The target is a hemerythrin-like domain-containing protein from Gammaproteobacteria, and the sequence used here may be just one domain of it. The binding site is a largely helical surface where exposed hydrophobic side chains lie among charged ones, many of them positive.

Target sequence: MGFIKDFFTKRPKVEQEPVSPPRPKPSAAPNKKGIQFDPGLVDNLKNDHSHLVTLFGQMWELGYQANNPQKLADLVTQFKRDFQAHLLKENVKFYVYLEQNLSDDSTSMDLVRDFRTEMNDIAHAVVKFCKRYSKPHDMKILQKHFPNDYQQVGEVLTHRVSLEENELYTLYQP

The starting design is a 72-residue minibinder with three helices: QKLSPKNRKRLKALIRILEKAANGAEFADDDDDDDDDDEDEADEILLEFLAEPIKFDDDSMELYRQLDKYIQ

Predicted starting complex, target first:
């Protein structure tokens, strides 16, 4: 029953690209049109990820494993709220700046578009999961469905967090 | 891409929902059914913005600043 913690700790470390390909030059003109670079944004987004990972793990340990349906529902509700706030921040601050700054690099723009598509699919799945479990269920229903639903969401989220922190967020430059 | 008139309306609606939540009662998990309906509307607005690129220009930066107040 520790497999959920293994999702967040066992993923491959892909952060070991010691030599980046030449990154796009900062192409921003000195004028201040559009969204400005925020030097704290990536750290803020990584902190969101750590917070979300903690809440997600607590669903298992403090809700499901503890046979506490009300605590599970409360944690899921908190997770949904914080997840949606995180996604809105990424969409409005991170992706808008990134697309503004990389608009001439079609390869990077295709990557960003693919991320947006996959993130939208993930967001629908997570919201559906959160709506299902944000109200308490009896333990018979939870034992039948929650472990599989939880594992599926955890695998997708773990993969996306790793890819964002190790690859996508590194494109965010002045 | 500039915000379409449709997306501008949806963004204003999202800002209004977030402002109401911040002023009235946190996103508290009250058992009020009306709160659930507002949450579903905000979910749909957010999910649609994830599917479409957003580009803010000079004319839409005020909406960005309003939204930024609620995105900590």
């Amino acid at each position: 029953m520790g497999f959920i913690k293994d999702f967040f700790t066992k993923r491959p470390k892909v952060e070991q690209e010691p030599v980046s390909p030449p990154r796009p030059k900062p192409s921003a003109a000195p004028n201040k049109k559009g969204i400005q670079f925020d030097p704290g944004l990536v750290d803020n987004l990584k902190n969101d990820h750590s917070h979300l990972v903690t809440l997600f793990g607590q669903m298992w340990e403090l809700g499901y494993q503890a046979n506490n349906p009300q605590k599970l529902a409360d944690l899921v509700t908190q997770f949904k709220r914080d997840f949606q706030a995180h996604l809105l921040k990424e969409n409005v601050k991170f992706y808008v700046y990134l697309e503004q700054n990389l608009s001439d690099d079609s390869t990077s723009m295709d990557l960003v578009r693919d991320f947006r598509t996959e993130m939208n699919d993930i967001a629908h799945a997570v919201v559906k999961f959160c709506k299902r479990y944000s109200k308490p269920h009896d333990m018979k229903i939870l034992q039948k469905h929650f472990p599989n639903d939880y594992q599926q969401v955890g695998e997708v989220l773990t993969h996306r967090v790793s890819l964002e922190e190790n690859e996508l967020y590194t494109l965010y430059q002045p | 891409q500039k915000l379409s008139p449709k997306n501008r309306k949806r963004l204003k609606a999202l800002i209004r929902i977030l402002e109401k939540a911040a002023n009235g009662a946190e996103f508290a998990d009250d058992d009020d059914d009306d709160d659930d309906d507002d949450e579903d509307e905000a979910d749909e607005i957010l999910l649609e913005f994830l599917a479409e690129p957003i580009k803010f220009d000079d004319d839409s930066m005020e909406l960005y600043r309003q939204l930024d107040k609620y995105i900590q």

In the starting model, the binder's acidic Glu39, Asp40 and Asp43 face the target's Lys80 and Lys131, while leucines from helices 1 and 2 cover the target's Leu87, Leu88 and Ala123. A loop and helix 3 extend over the target's Val92 and Val96. Every structure here is computed rather than measured, as is every verdict on whether a change strengthens, weakens or maintains binding. Each variant is built from, and compared with, the best design up to that point, called the parent sequence.

What happens when D32K reverses a charge in the binder's helix 2? The calculation rates the variant about level with the parent sequence, which stays in place. Neither the aspartate nor the lysine makes a lasting contact with the target, so this charge probably lies too far from the interface to matter.

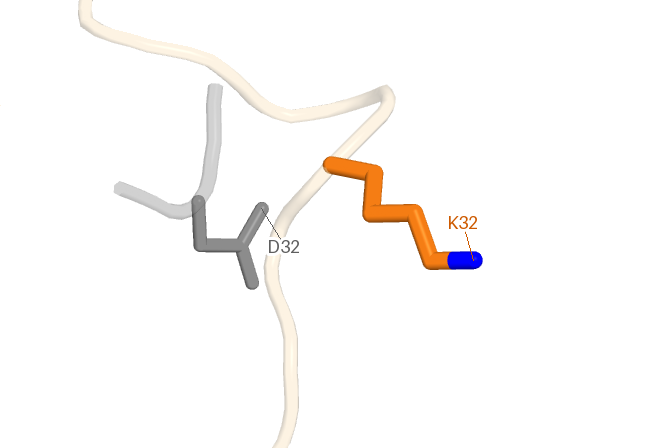
D32K with the old binder laid onto the new pose, the old side chain gray and the new one orange; target residues would be blue, but none is close enough to draw. Each close-up shows one of several predicted models, with close polar atoms joined by dashes; the discussion ignores those that don't recur across predictions.

How do two tyrosines in helix 2, L46Y and L50Y, fare? The calculation is essentially indifferent, and neither is kept. Tyr46 lies against the target's Gln84 and Leu88, as the leucine did. Tyr50 keeps the target's Leu87, trades Asn91 for Tyr95, Met119 and Asn120, and hydrogen-bonds to Glu90 and Arg160. It also makes a backbone hydrogen bond to the target's Arg116, while the binder's Glu52 loses one. There is room for rings here, but the new polar bonds may only repay the cost of shedding water.

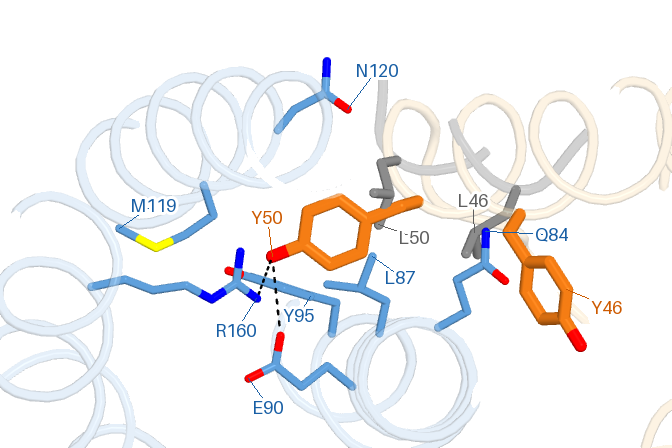
L46Y and L50Y with the target's Gln84, Leu87, Glu90, Tyr95, Met119, Asn120 and Arg160.

What about removing two acidic side chains with D29G and D36A? Predicted binding hardly moves, and the parent sequence stands. Position 29, in helix 1, is off the interface with either residue. Asp36, in helix 2, only grazes the target's Lys135, and alanine gives up that touch. Both aspartates appear dispensable.

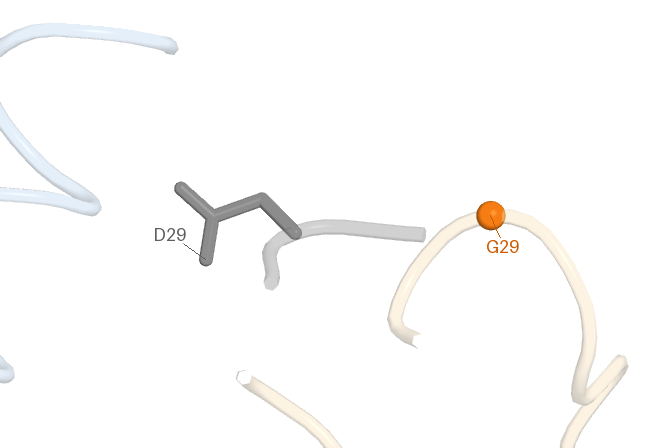
D29G with the old binder laid onto the new pose and no target residue near enough to show.

How does the calculation treat L47I in helix 2 together with L67V in helix 3? It finds little difference, so both leucines stay. Ile47 retains the target's Ala123 and His124 and adds Val127, while the smaller Val67 still meets the target's Val92. These patches seem to accept more than one shape of aliphatic side chain.

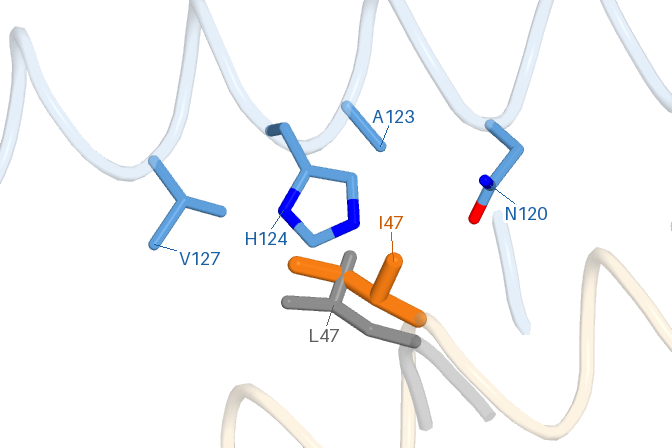
L47I beside the target's Asn120, Ala123, His124 and Val127.

What comes of pairing D29T with Q72H, at the binder's C-terminus? The result is a computed tie, and the pair is set aside. Position 29 again has no partner. Gln72 brushes the target's Asn44 and Lys89, whereas His72 makes a backbone hydrogen bond to Lys89. Elsewhere, the binder's Glu52 loses its bond to the target's Arg116, and the binder's Met61 leaves the target's Gly34, so small gains and losses may cancel.

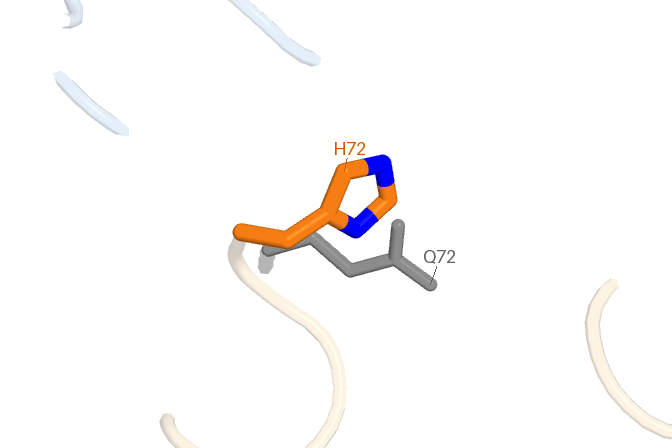
Q72H, with no target residue close enough to be drawn.

Does adding a hydroxyl in helix 1, through F27Y, make a difference? The calculation sees next to none, and phenylalanine remains. Neither ring settles against the target, so the hydroxyl has no evident partner there.

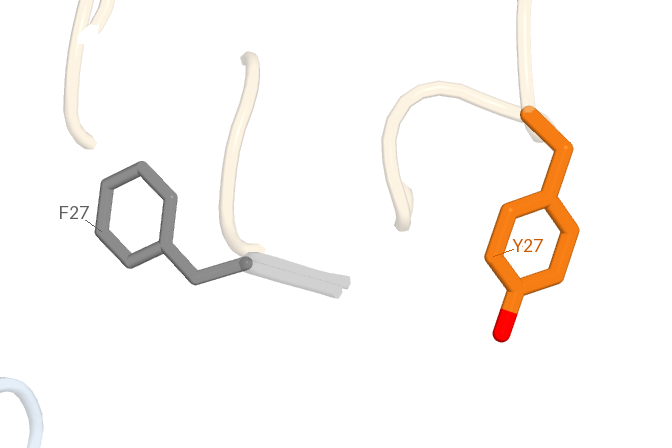
F27Y with the old binder laid onto the new pose and no target residue within drawing range.

What does L14A, a smaller side chain in helix 1, do? This variant is strongly favored by the calculation and becomes the parent sequence. Leu14 only skims the target's Leu88, yet the shorter alanine rests against it. More of the helix engages too: the binder's Ile17 meets the target's Gln84, and its Lys20 and Ala21 meet the target's Arg81, although Met61 loses the target's Gly34. The likely explanation is that leucine props helix 1 away from the surface, while a methyl group lets it lie close.

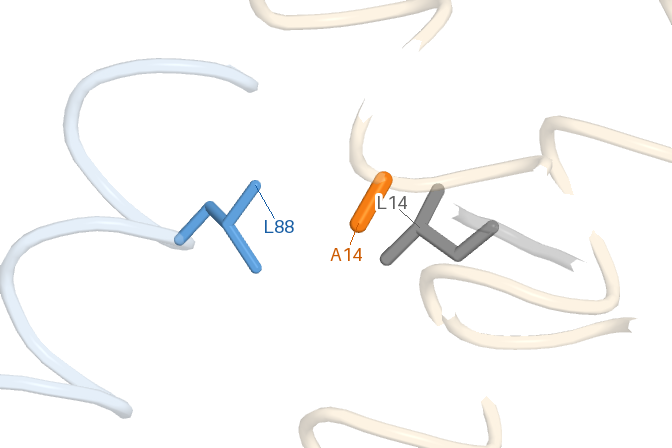
L14A next to the target's Leu88.

How do Q1S, at the N-terminus, and I17N, in helix 1, affect this new parent sequence? The pair is disfavored by the calculation and is dropped. Position 1 is free of the target either way. Ile17 lies against the target's Gln84, but Asn17 manages only a glancing contact with Gln152, and the binder shifts. Its Ala14 and Leu18 come off the target's Leu88, and its Lys20 leaves Arg81, despite new backbone hydrogen bonds elsewhere. Losing a nonpolar side chain that seats helix 1 is the plausible cause, though I17N is not tested alone.

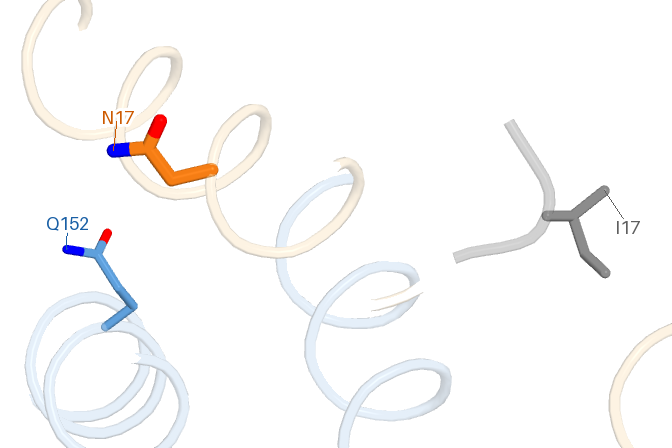
I17N with the old binder laid onto the new pose, showing the target's Gln152.

What follows from N7Q in helix 1 and I71L in the C-terminal tail? The calculation strongly disfavors them, and the parent sequence is retained. Position 7 has no stable contact before or after. Leu71 keeps the target's Lys89 and Val92 but exchanges Lys93 for Leu88. Farther away, the binder's Ile17, Lys20 and Ile54 lose the target's Gln84, Arg81 and Val96, respectively, while its Phe49, Pro53 and Phe56 find new partners. Leucine's different branching may disturb how the binder sits, but the contacts do not fully explain so large a drop, and N7Q could share the blame.

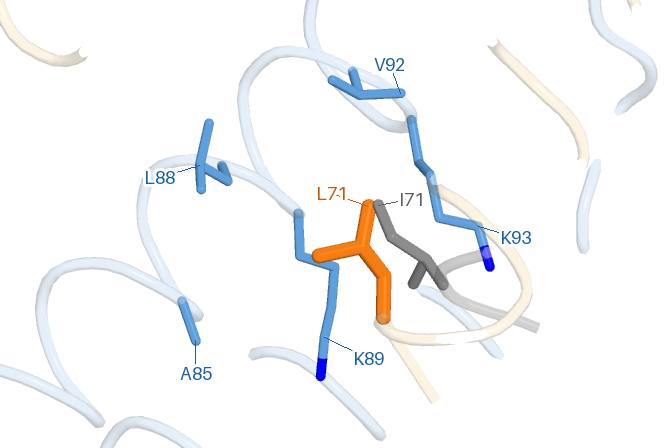
I71L among the target's Ala85, Leu88, Lys89, Val92 and Lys93.

How do two phenylalanines, R16F in helix 1 and L46F in helix 2, compare? They are favored by the calculation, and both enter the parent sequence. Position 16 stays clear of the target. Leu46 reaches only the target's Gln84 in this background, whereas Phe46 also covers Leu87 and Leu88, and the binder's Asp68 gains a backbone hydrogen bond to the target's Lys93.

A broad ring burying more hydrophobic surface is an attractive explanation, but R16F could also contribute, perhaps by removing a positive charge. The earlier Tyr46 variant brought no gain, though it had an extra hydroxyl, came with L50Y and still carried Leu14.

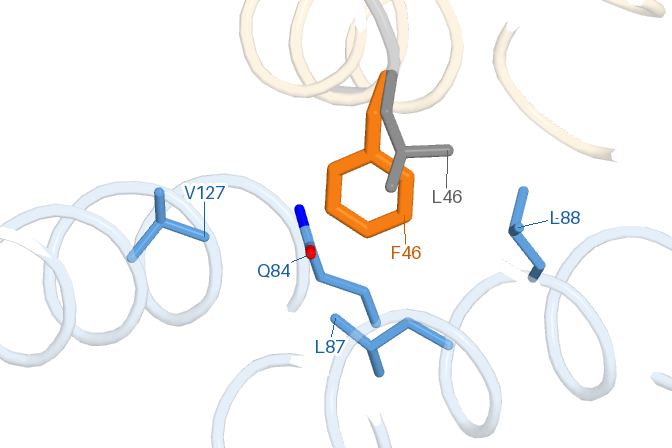
L46F with the target's Gln84, Leu87, Leu88 and Val127.

What is the effect of K20I in helix 1? Computed binding stays about the same, and the lysine is kept. Lys20 lies against the target's Arg81, bringing like charges together. Isoleucine preserves the contact without the charge, so the repulsion is probably mild, perhaps because both flexible tips can point into water.

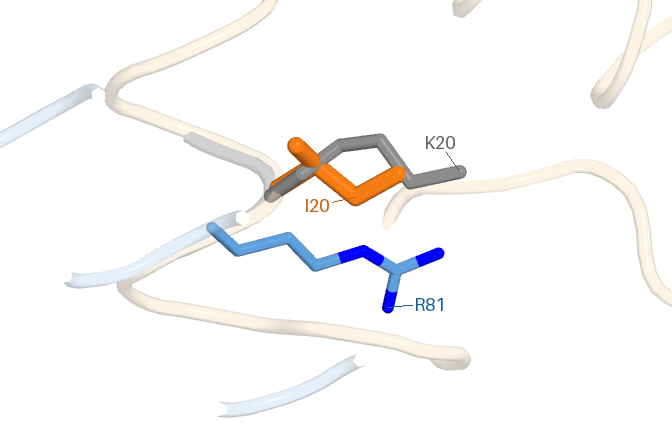
K20I beside the target's Arg81.

And what of D68A in helix 3? The calculation neither favors nor disfavors it, leaving the parent sequence as it is. Asp68 touches the target's Ile35 and holds Lys93 through a salt bridge and a backbone hydrogen bond. Alanine merely brushes these residues and Val92. The binder's Ile71 also loses Lys93, while its Met61 gains the target's Val96. Either the salt bridge is worth little, as is common near solvent, or the new hydrophobic contact compensates.

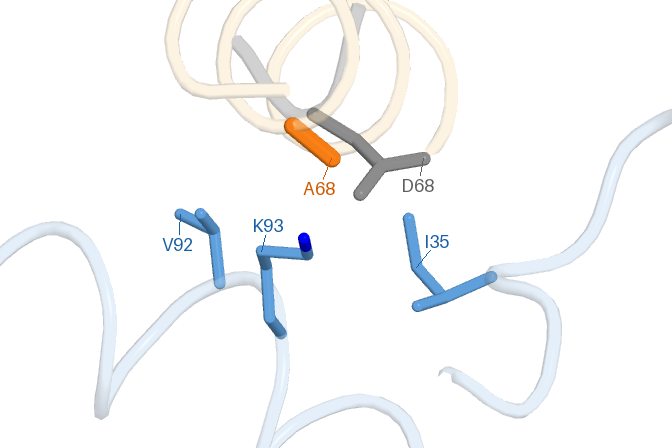
D68A with the target's Ile35, Val92 and Lys93.

Does K20I behave differently alongside Q66R in helix 3? The calculation again returns a draw, and neither substitution is adopted. Ile20 takes over the lysine's contact with the target's Arg81, as before. Position 66 engages the target as neither glutamine nor arginine, which may be why the added charge goes unnoticed.

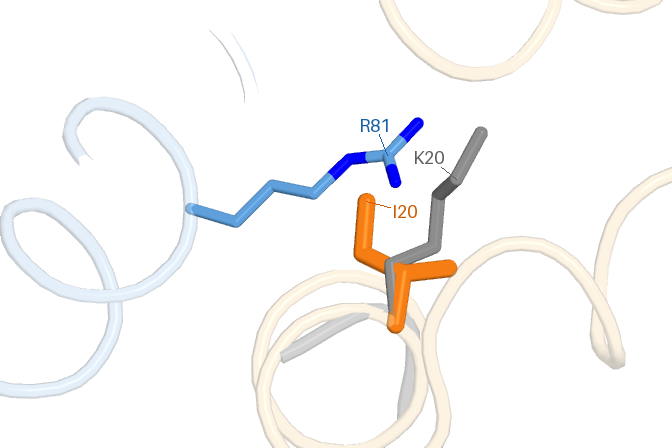
K20I from the variant that also carries Q66R, with the target's Arg81.

Where do E19A in helix 1 and D58E in helix 3 leave the design? It ranks roughly where it did, so they are not carried forward. Neither position holds on to the target before or after. The binder's Ile71 picks up the target's Val92, with no evident benefit.

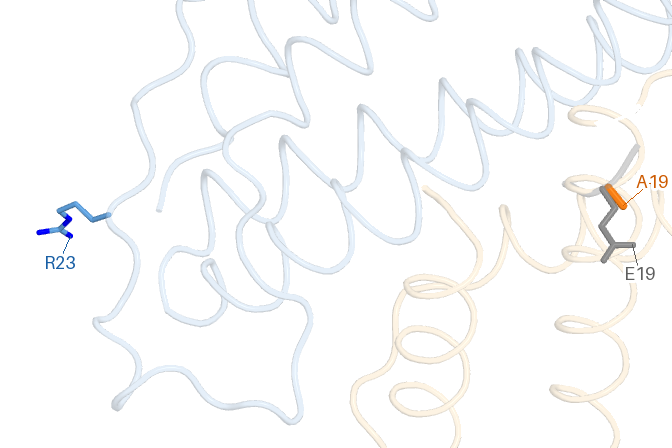
E19A with the target's Arg23.

What happens when K20I and D68A are combined? Predicted binding is preserved, and the parent sequence is unchanged. Ile20 stays on the target's Arg81 without the charge repulsion, Ala68 gives up the bonds to the target's Lys93, and the binder's Met61 again finds Val96. Substitutions that are neutral separately prove neutral together.

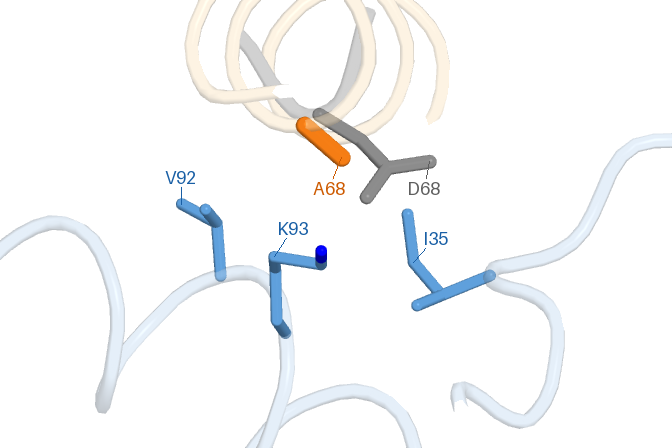
D68A from the variant that also carries K20I, with the target's Ile35, Val92 and Lys93.

How does D58E perform on its own? The calculation shows no real preference, and aspartate stays. The extra methylene lengthens the side chain without changing its charge, and neither version forms a persistent contact with the target.

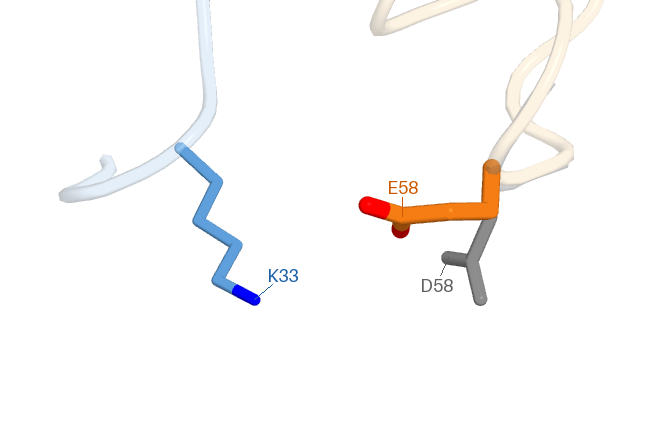
D58E with the target's Lys33.

The best design overall carries L14A, R16F and L46F. It is strongly favored over the starting design by the calculation, and its interface is predicted with confidence.

Final sequence: QKLSPKNRKRLKAAIFILEKAANGAEFADDDDDDDDDDEDEADEIFLEFLAEPIKFDDDSMELYRQLDKYIQ

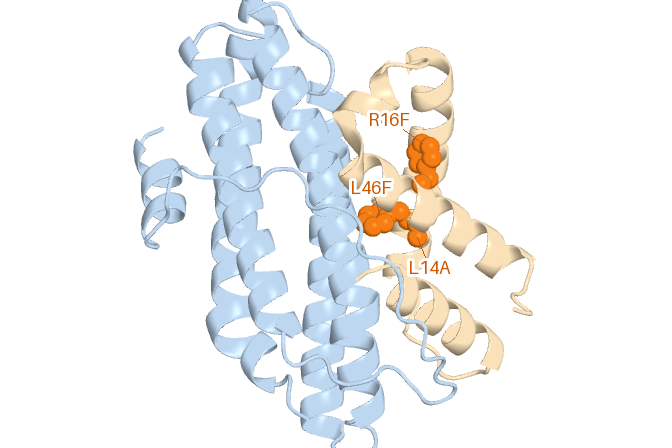
The whole final complex, with the target pale blue, the binder pale orange and the side chains that differ from the start as orange spheres.

What does this target want from a binder? The predictions favor close nonpolar coverage of its Leu88 and the neighboring Gln84 and Leu87. The clearest lesson is a small side chain at binder position 14, where alanine appears to let Ile17, Leu18 and Ala21 settle along the target's helix. Phenylalanine at binder position 46 is favored in company with Phe16, and the binder's Phe49 and Leu50 complete that patch.

Around it, the models place aliphatic side chains at binder positions 47, 54 and 67, against the target's Ala123, Val96 and Val92, respectively. The binder's Glu39, Asp40 and Asp43 supply acidic partners for the target's Lys80 and Lys131, though no variant tests their worth.

The predictions argue against leucine's bulk at binder position 14. They also suggest keeping isoleucine at 17 and 71, since asparagine and leucine there each belong to a disfavored pair of substitutions. Little is predicted to come from adjusting the charge at 20 or 68, or from changing off-interface positions such as 27, 32 and 58.